# A minibinder against an OmpR/PhoB-type domain-containing protein

Target, from Candidatus Curtissbacteria: MAGERVSMILLFPEEQRASVVKALNTIDGVRVMEPSPVFNHEYFTFDSRQHTIRANGKSVHLAPVESRLMSLLALNVNEVVTKEDLICFALQTDVICDSDMQTLKTHVYYLRRKLDPIVDGSEAIERIVKVGYKLVDKSLC

Starting binder, 66 residues: GRRALLRVRIRYDRRRGRARRAVPLGPATRDAKADFLRRNGVRFFGAPPPVLRPLLEALAPVFARQ

In silico complex, binder last:
Amino acid sequence: MAGERVSMILLFPEEQRASVVKALNTIDGVRVMEPSPVFNHEYFTFDSRQHTIRANGKSVHLAPVESRLMSLLALNVNEVVTKEDLICFALQTDVICDSDMQTLKTHVYYLRRKLDPIVDGSEAIERIVKVGYKLVDKSLC
Amino acid sequence: GRRALLRVRIRYDRRRGRARRAVPLGPATRDAKADFLRRNGVRFFGAPPPVLRPLLEALAPVFARQ
């Protein structure tokens, strides 16, 4: 079936999981996937349960916001995630304040720095000006 | 309470579907069912899909029960 594909992340109360999955499966063209806790990048492994990036036998722990940033970026690897979505998801807010864009930039900076011993953090997490950020993995293109 | 996270991939035929209005996925939505779901702890992240309306319609009854 030819068609355009988009991805969304759905967050909801755990006790409703079975009912939510059942409801989503009634919709033509919708595919529900459980996110893997482990994302294998070309140069590192991210573990969302442990909040770690591993490479070359070494492990780096991510702060909570950094881990949530990586989680959302990795689920949409090679696709742009909007700054609004990154703010709402990583900062766990329903309301975007004027200062939240700078807060997002600061946390992306720290995440990039934790990647730098492994890869060029700014190349791996690419900023798309006025839109958002993308986790780049050329092996998955 | 505990929160669950799912990835939802949506395939659609742009040439057959006509979206009259994009439904915002963030907390500033102007759709009543989206707002109801948000109040019940349901949040959507990502690009607005042309099938967002069916998602809202399918999910709202799950949370309408007491």
């Amino acid at each position: 079936m030819a068609g355009e594909r988009v991805s969304m992340i759905l967050l909801f109360p755990e006790e409703q999981r079975a009912s939510v999955v059942k409801a989503l499966n009634t919709i033509d063209g919708v595919r529900v996937m459980e996110p893997s806790p482990v994302f294998n990048h070309e140069y590192f492994t991210f573990d969302s349960r442990q909040h770690t990036i591993r490479a070359n036998g070494k492990s780096v722990h991510l702060a909570p916001v950094e881990s949530r940033l990586m989680s959302l970026l990795a689920l949409n690897v090679n696709e742009v995630v909007t700054k609004e979505d990154l703010i709402c998801f990583a900062l766990q807010t329903d309301v975007i304040c004027d200062s939240d864009m700078q807060t997002l930039k600061t946390h992306v900076y720290y995440l990039r720095r934790k990647l730098d011993p492994i890869v060029d953090g700014s190349e791996a997490i690419e900023r798309i000006v006025k839109v958002g950020y993308k986790l780049v993995d050329k092996s998955l293109c | 309470g505990r929160r669950a996270l799912l990835r939802v991939r949506i395939r659609y035929d742009r040439r057959r579907g006509r979206a009259r209005r994009a439904v915002p996925l963030g907390p500033a939505t102007r759709d009543a069912k989206a707002d109801f779901l948000r109040r019940n702890g349901v949040r959507f992240f990502g690009a607005p899909p042309p099938v967002l309306r069916p998602l809202l319609e399918a999910l709202a009854p799950v949370f309408a029960r007491q």

The site centered on the target's strand from Glu4 to Pro13, with a neighboring strand at Arg31 to Met33. The binder's first strand ran along both, and its short second strand met the central one near target Ile9 and Leu11. The binder's second helix lay against the target helix containing Val20 and Leu24, while target helices around Leu75 and Asp85 bordered the site.

All structures and binding effects here were computed rather than measured, so they may be mistaken. Each variant was built from the running best, initially the starting binder, and compared with it.

## Arg9Tyr + Phe45Glu

Binder Arg9 made a backbone hydrogen bond with target Arg31, touched Met33 and sat near the like-charged Arg5. Binder Phe45 paired its backbone with target Ile9 and contacted Ile9, Leu11, Asp85 and Phe89.

The variant was predicted to bind the target far worse and was dropped. It could not be placed reliably. A glutamate among hydrophobic groups and beside target Asp85 was a plausible cause, though the swaps were not separated.

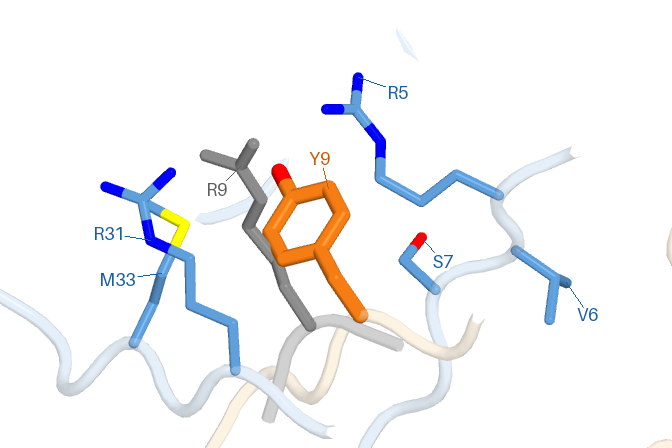
Arg9Tyr (old side chain gray, new orange) with target Arg5, Arg31 and Met33 (blue). These views use one predicted model apiece and draw its polar contacts as dashes; the discussion ignores those that don't recur across predictions.

## Phe44Arg + Phe45Ala

Binder Phe44 rested against target Met8 and Leu10, while its neighbor Phe45 covered target Ile9, Leu11 and Phe89.

Introducing both swaps lowered predicted binding sharply, and neither was kept. No dependable complex emerged. Losing both rings probably stripped hydrophobic cover from the two faces of the target strand.

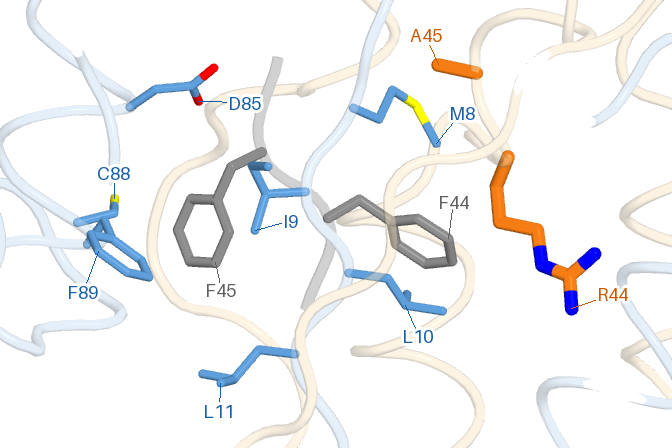
Phe44Arg + Phe45Ala overlaid on the earlier pose, with target Met8, Ile9, Leu10, Leu11 and Phe89.

## Leu55Lys

Leu55, in the binder's second helix, leaned on target Met8.

With lysine there, the modelled complex was much less stable, so leucine stayed. The binder's position became uncertain. The likely cost was a charge in a nonpolar spot, where it would lose water without gaining a partner.

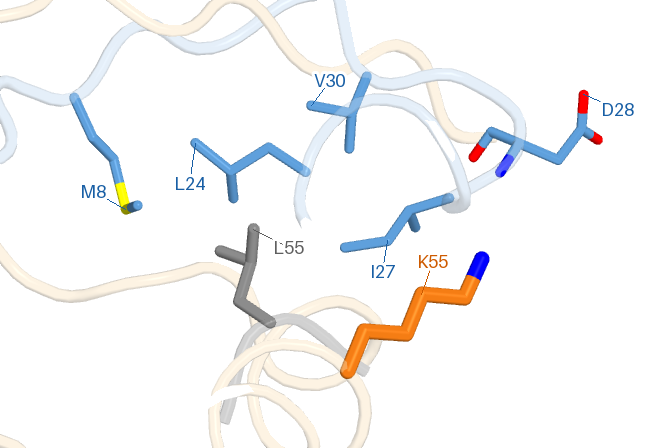
Leu55Lys overlaid on the earlier pose, with target Met8, Leu24, Ile27 and Val30.

## Arg43Met

Arg43, on the binder's second strand, touched target Leu11, paired with its backbone and formed a salt bridge with Asp94.

The prediction was that this swap would compromise binding, and it was rejected. Met43 kept the Leu11 interactions and reached target Cys88 and Thr93, but the salt bridge went, and binder Leu5 and Phe45 lost hold of target Ile9. The added nonpolar contact apparently did not repay those losses.

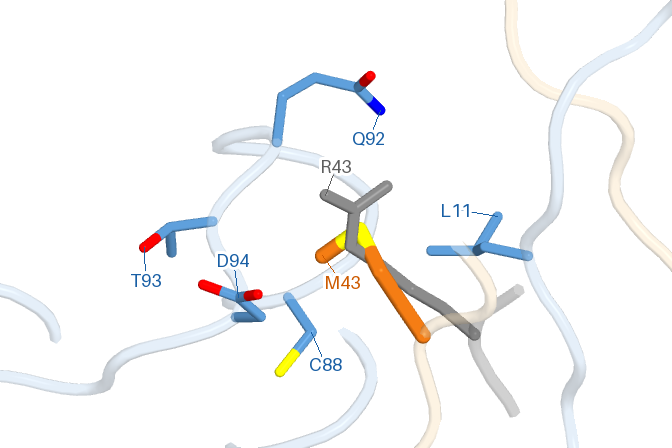
Arg43Met with target Leu11, Cys88, Thr93 and Asp94.

## Ala58Pro

Ala58, in the binder's second helix, sat against target Ala23 and Ile27.

The Ala58Pro variant was expected to bind far more weakly and was discarded. It had no trustworthy placement. Proline lacks the amide hydrogen that a helix needs, so it may have distorted this part of the binding surface.

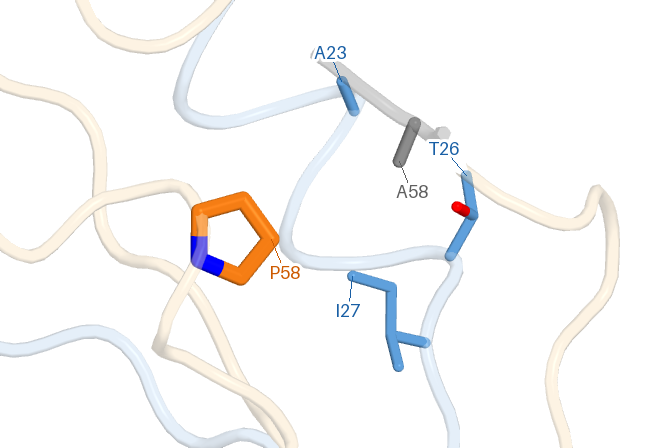
Ala58Pro overlaid on the earlier pose, with target Ala23, Thr26 and Ile27.

## Gly1Ser + Ile10Leu

Binder Gly1 had no steady contact with the target. Ile10, on the binder's first strand, made a backbone hydrogen bond with target Val6 and touched Val30.

Introducing the pair raised predicted binding, and this variant became the running best. Ser1 hydrogen-bonded to target Glu15, and Leu10 kept both interactions of the isoleucine. Binder Arg11 lost its backbone bond to target Gly29, and binder Phe44 its contact with target Met8. The new polar contact or leucine's different branching might have helped, but neither could be credited alone.

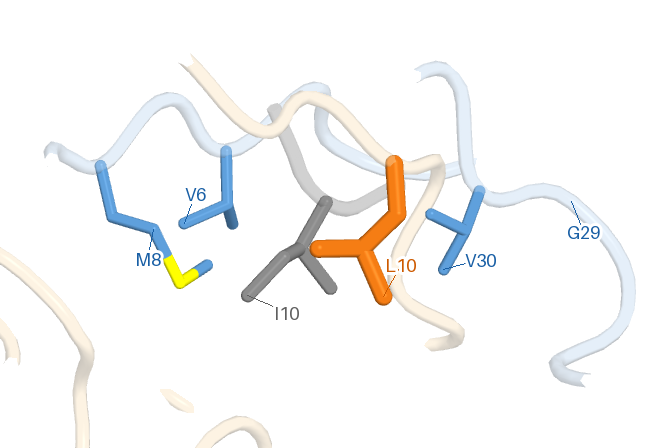
Ile10Leu, the old binder overlaid on the new pose, with target Val6, Met8, Gly29 and Val30.

## Leu5Met + Arg43Met

Leu5, on the binder's first strand, contacted target Ile9, Leu11, Leu72 and Phe89. Binder Arg43 still paired with target Leu11, but its salt bridge was now with Asp85.

With both methionines, the complex was computed to be much less stable, and they were not retained. No clear binding arrangement was found. Arg43Met had already been unfavorable alone, and a more flexible side chain at position 5 may have added to the cost.

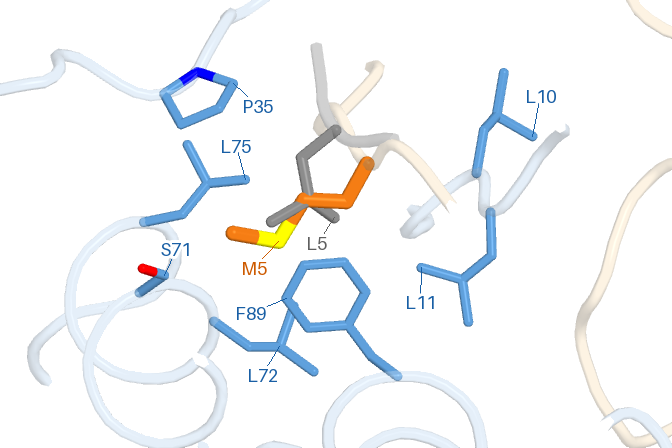
Leu5Met with target Leu11, Leu72, Leu75 and Phe89.

## Leu59Tyr

Leu59, in the binder's second helix, nestled among target Leu10, Val20 and Leu24.

If this swap were made, the prediction indicated, binding would be severely compromised, so the running best stood. The model gave no credible complex. Tyrosine was probably too bulky, and its hydroxyl too polar, for this aliphatic pocket.

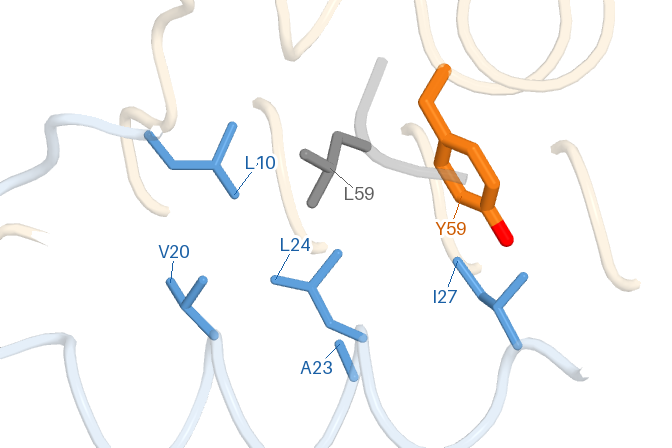
Leu59Tyr with target Leu10, Val20, Ala23 and Leu24.

## Arg2Glu

Arg2, in the binder's opening loop, made a backbone hydrogen bond with target Glu14.

The Arg2Glu variant was predicted to bind worse and was set aside. The backbone bond survived, and binder Leu52 and Ala58 even gained contacts with target Met8 and Ala23, respectively. The contacts did not explain the drop, although repulsion from target Glu14 was plausible.

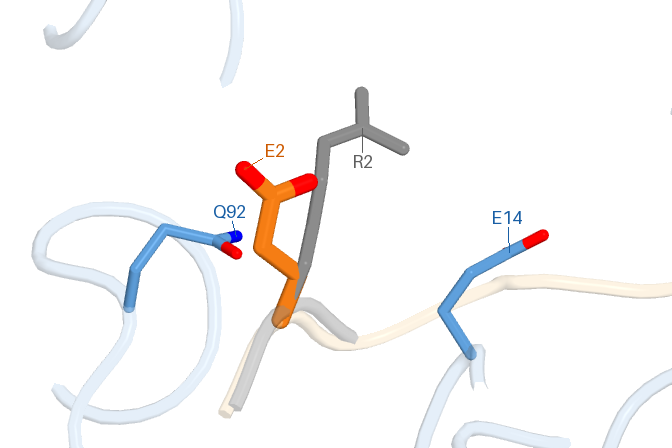
Arg2Glu with target Glu14 and Gln92.

## Ser1Glu + Ala58Asp

Binder Ser1 hydrogen-bonded to target Glu15, and binder Ala58 touched target Ile27.

Introducing the two acids greatly lowered predicted binding, and both were abandoned. The binder's placement was unresolved. Either could have been responsible: Glu1 would face a like charge, and Asp58 would press a carboxylate against a hydrophobic surface.

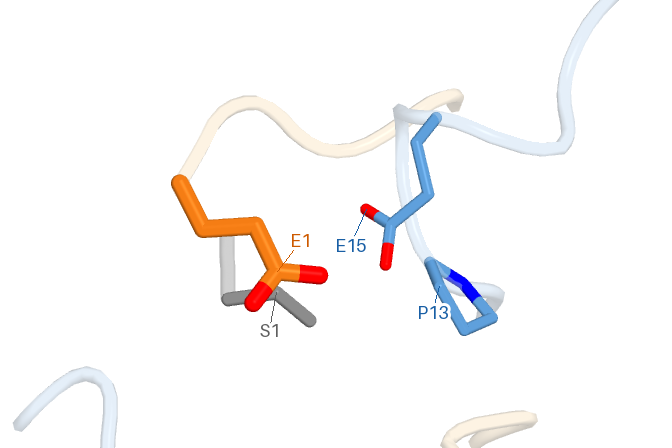
Ser1Glu overlaid on the earlier pose, with target Pro13 and Glu15.

## Leu10Ile + Asn40Ser

Binder Leu10 paired with the backbone of target Val6 and touched Val30. Asn40, in the binder's first helix, only grazed target Pro13.

With these swaps, the modelled complex was less stable, so Leu10 and Asn40 remained. Ile10 added side-chain contact with target Val6, and Ser40 stayed marginal. Binder Arg11 regained its bond to target Gly29, but binder Arg43 lost its salt bridge with target Asp85. The result was consistent with a preference for leucine at position 10, though the second swap left that unproven.

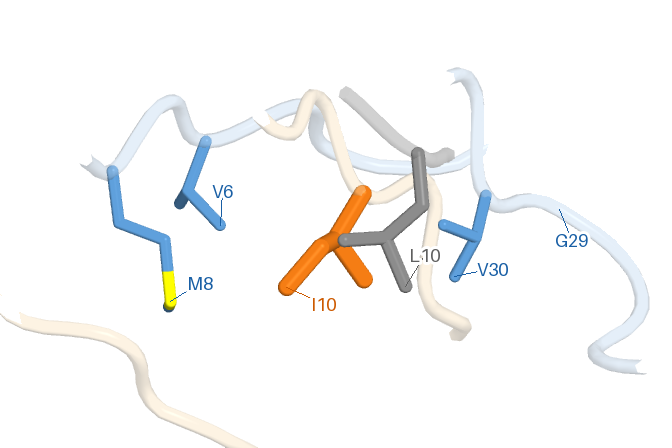
Leu10Ile, the old binder overlaid on the new pose, with target Val6, Gly29 and Val30.

## Gly46Asn

Gly46, in the loop after the binder's second strand, made only glancing contact with target Val6, Ser7 and Met8.

Binding was expected to improve with this swap, and the variant became the running best. Asn46 hydrogen-bonded to target Asn76 and Glu79. Elsewhere, binder Leu10 met target Val6, and binder Arg38 formed a salt bridge with target Asp85. An amide can both donate and accept hydrogen bonds, which likely suited polar partners that glycine had no side chain to reach.

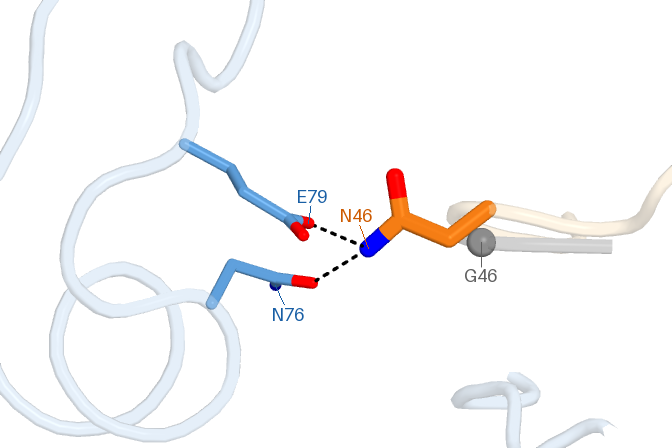
Gly46Asn with target Asn76 and Glu79.

## Leu6Val + Leu59Lys

Leu6, on the binder's first strand, paired with the backbone of target Leu10 and contacted Phe12, Val32 and Glu34. Binder Leu59 occupied the pocket of target Leu10, Val20 and Leu24.

The variant was predicted to bind far worse and was not carried forward. Its position on the target was unreliable. Lysine probably suited the nonpolar pocket no better than tyrosine had, and the shorter valine may also have left a gap.

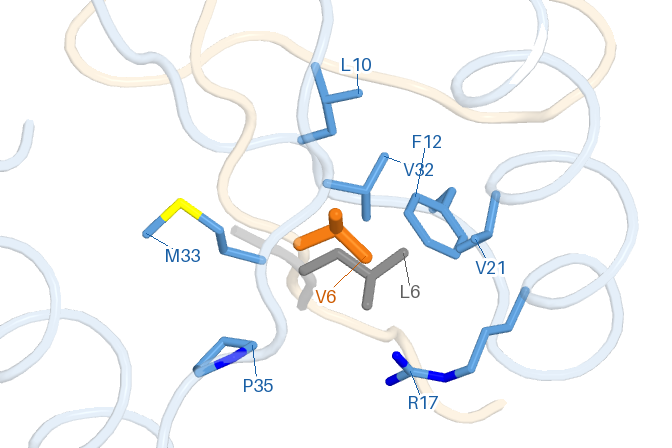
Leu6Val with target Leu10, Phe12 and Val32.

## Arg7Tyr

Arg7, on the binder's first strand, hydrogen-bonded to target Ser7, lay against Ile9 and Met33, and paired with the Met33 backbone.

Introducing tyrosine lowered predicted binding steeply, and arginine was kept. Tyr7 preserved the hydrogen bonds but traded the Ile9 and Met33 side-chain contacts for target Ser7, Leu72, Leu75, Asn76 and Asp85. Binder Arg3 lost its bonds to target Gln92 and Asp94, and binder Leu5 left target Leu72. Accommodating the ring seemed to disturb neighboring interactions, outweighing its broader contact.

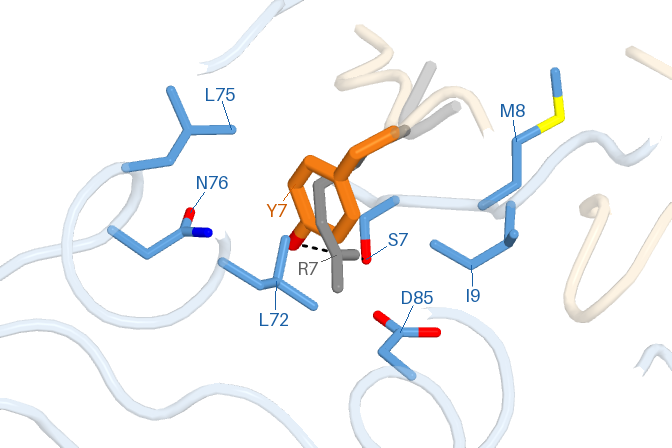
Arg7Tyr, the old binder overlaid on the new pose, with target Ser7, Ile9, Leu72, Leu75, Asn76 and Asp85.

## Arg3Phe

Arg3, at the start of the binder's first strand, touched target Leu11 and Phe89, made a backbone hydrogen bond to Gln92 and formed a salt bridge with Asp94.

With phenylalanine, the complex was computed to be about as stable as before, and the running best was unchanged. Phe3 kept the Gln92 bond and spread over target Leu11, Pro13, Cys88, Gln92, Thr93 and Asp94. The ring's wider contact may have offset the lost salt bridge.

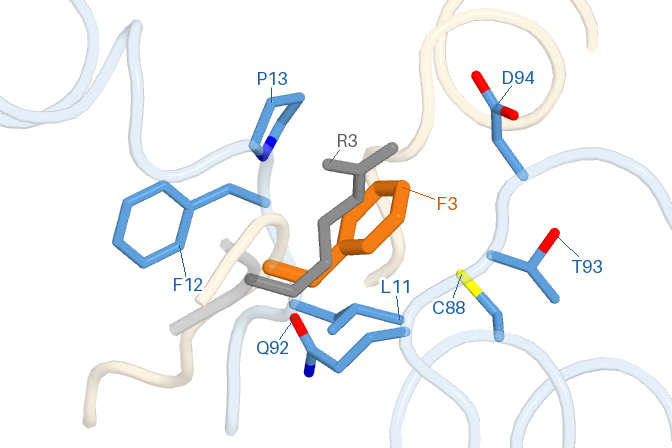
Arg3Phe with target Leu11, Pro13, Cys88, Gln92, Thr93 and Asp94.

## Arg43Pro + Phe45Glu

Binder Arg43 paired with the backbone of target Leu11 and formed a salt bridge with Asp85. Binder Phe45 paired with target Ile9 and contacted Ile9, Leu72 and Asp85.

The prediction was that these swaps would badly compromise binding, and neither was adopted. No convincing complex formed in the model. Proline could have broken the strand pairing, while glutamate would replace a hydrophobic ring with a charge that repels target Asp85.

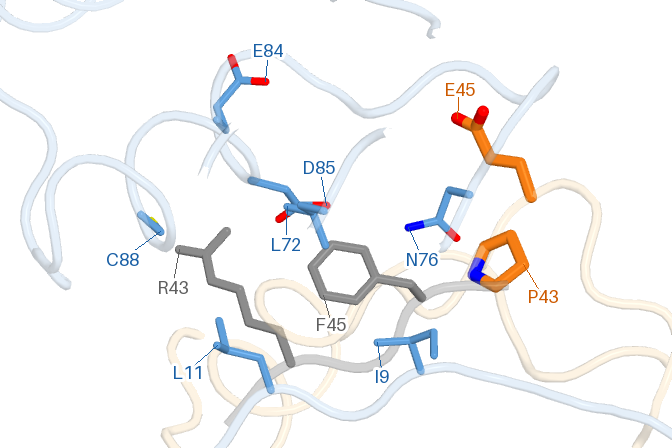
Arg43Pro + Phe45Glu overlaid on the earlier pose, with target Ile9, Leu11, Leu72 and Asp85.

## Ala4Ser

Ala4, on the binder's first strand, paired with the backbone of target Phe12 and touched Phe12 and Glu14.

The Ala4Ser variant was predicted to bind about as well, so alanine stayed. Ser4 kept those interactions and added a hydrogen bond to target Glu14. That bond perhaps only replaced ones the two groups would otherwise make with water.

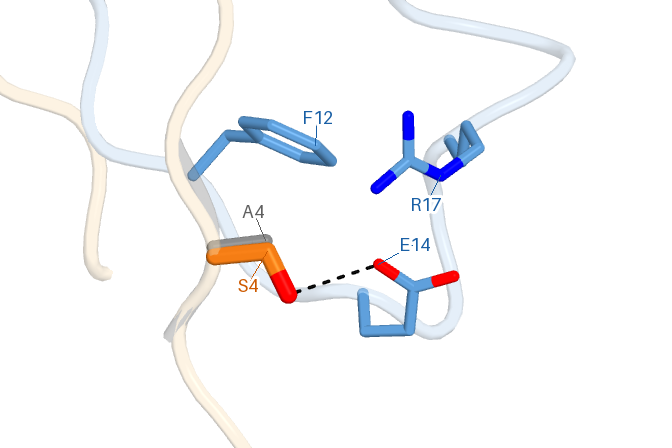
Ala4Ser with target Phe12, Glu14 and Arg17.

## The resulting design

The best design overall carried Gly1Ser + Ile10Leu + Gly46Asn. It was predicted to bind far better than the starting binder, with a confidently modelled interface, although the Ser1 bond to target Glu15 was absent from this last model.

Final sequence: SRRALLRVRLRYDRRRGRARRAVPLGPATRDAKADFLRRNGVRFFNAPPPVLRPLLEALAPVFARQ

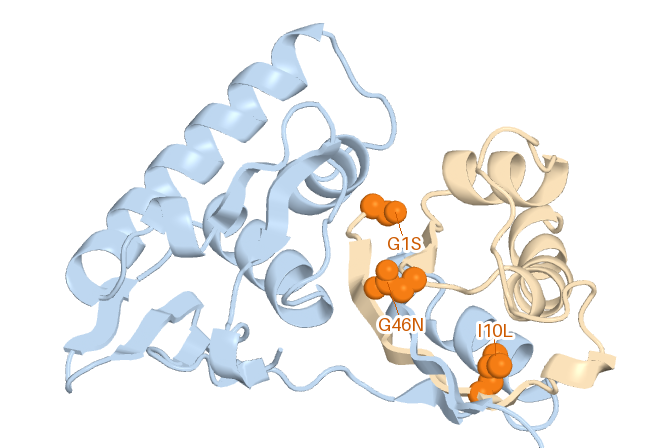
The whole final complex, with the target pale blue, the binder pale orange and the side chains that differ from the start as orange spheres.

## What this target wants from a binder

The predictions favored backbone pairing along the target's Glu4 to Glu14 stretch, supplied by binder residues 2 to 12, 43 and 45, with hydrophobic cover on both faces. On one face, binder Leu55 and Leu59 met target Met8, Leu10, Val20 and Leu24, with the small Ala58 beside target Ile27. Binder Leu6, Leu10 and Phe44 added to that cover. On the other, binder Leu5 and Phe45 covered target Ile9, Leu11 and Leu72. Evidence for positions 5, 6, 10, 44 and 45 came only from paired swaps.

Around this core, the models favored arginine at binder positions 2 and 43, near target Glu14 and Asp85, and at position 7, along target Met33. Asparagine at 46, reaching target Asn76 and Glu79, gave the only predicted gain traceable to a single swap. Position 3 tolerated phenylalanine, and position 4 serine.

The predictions argued against charges on the hydrophobic surfaces, acids beside the target's acids, proline in the contacting helix or strand, and tyrosine at binder position 7 or 59.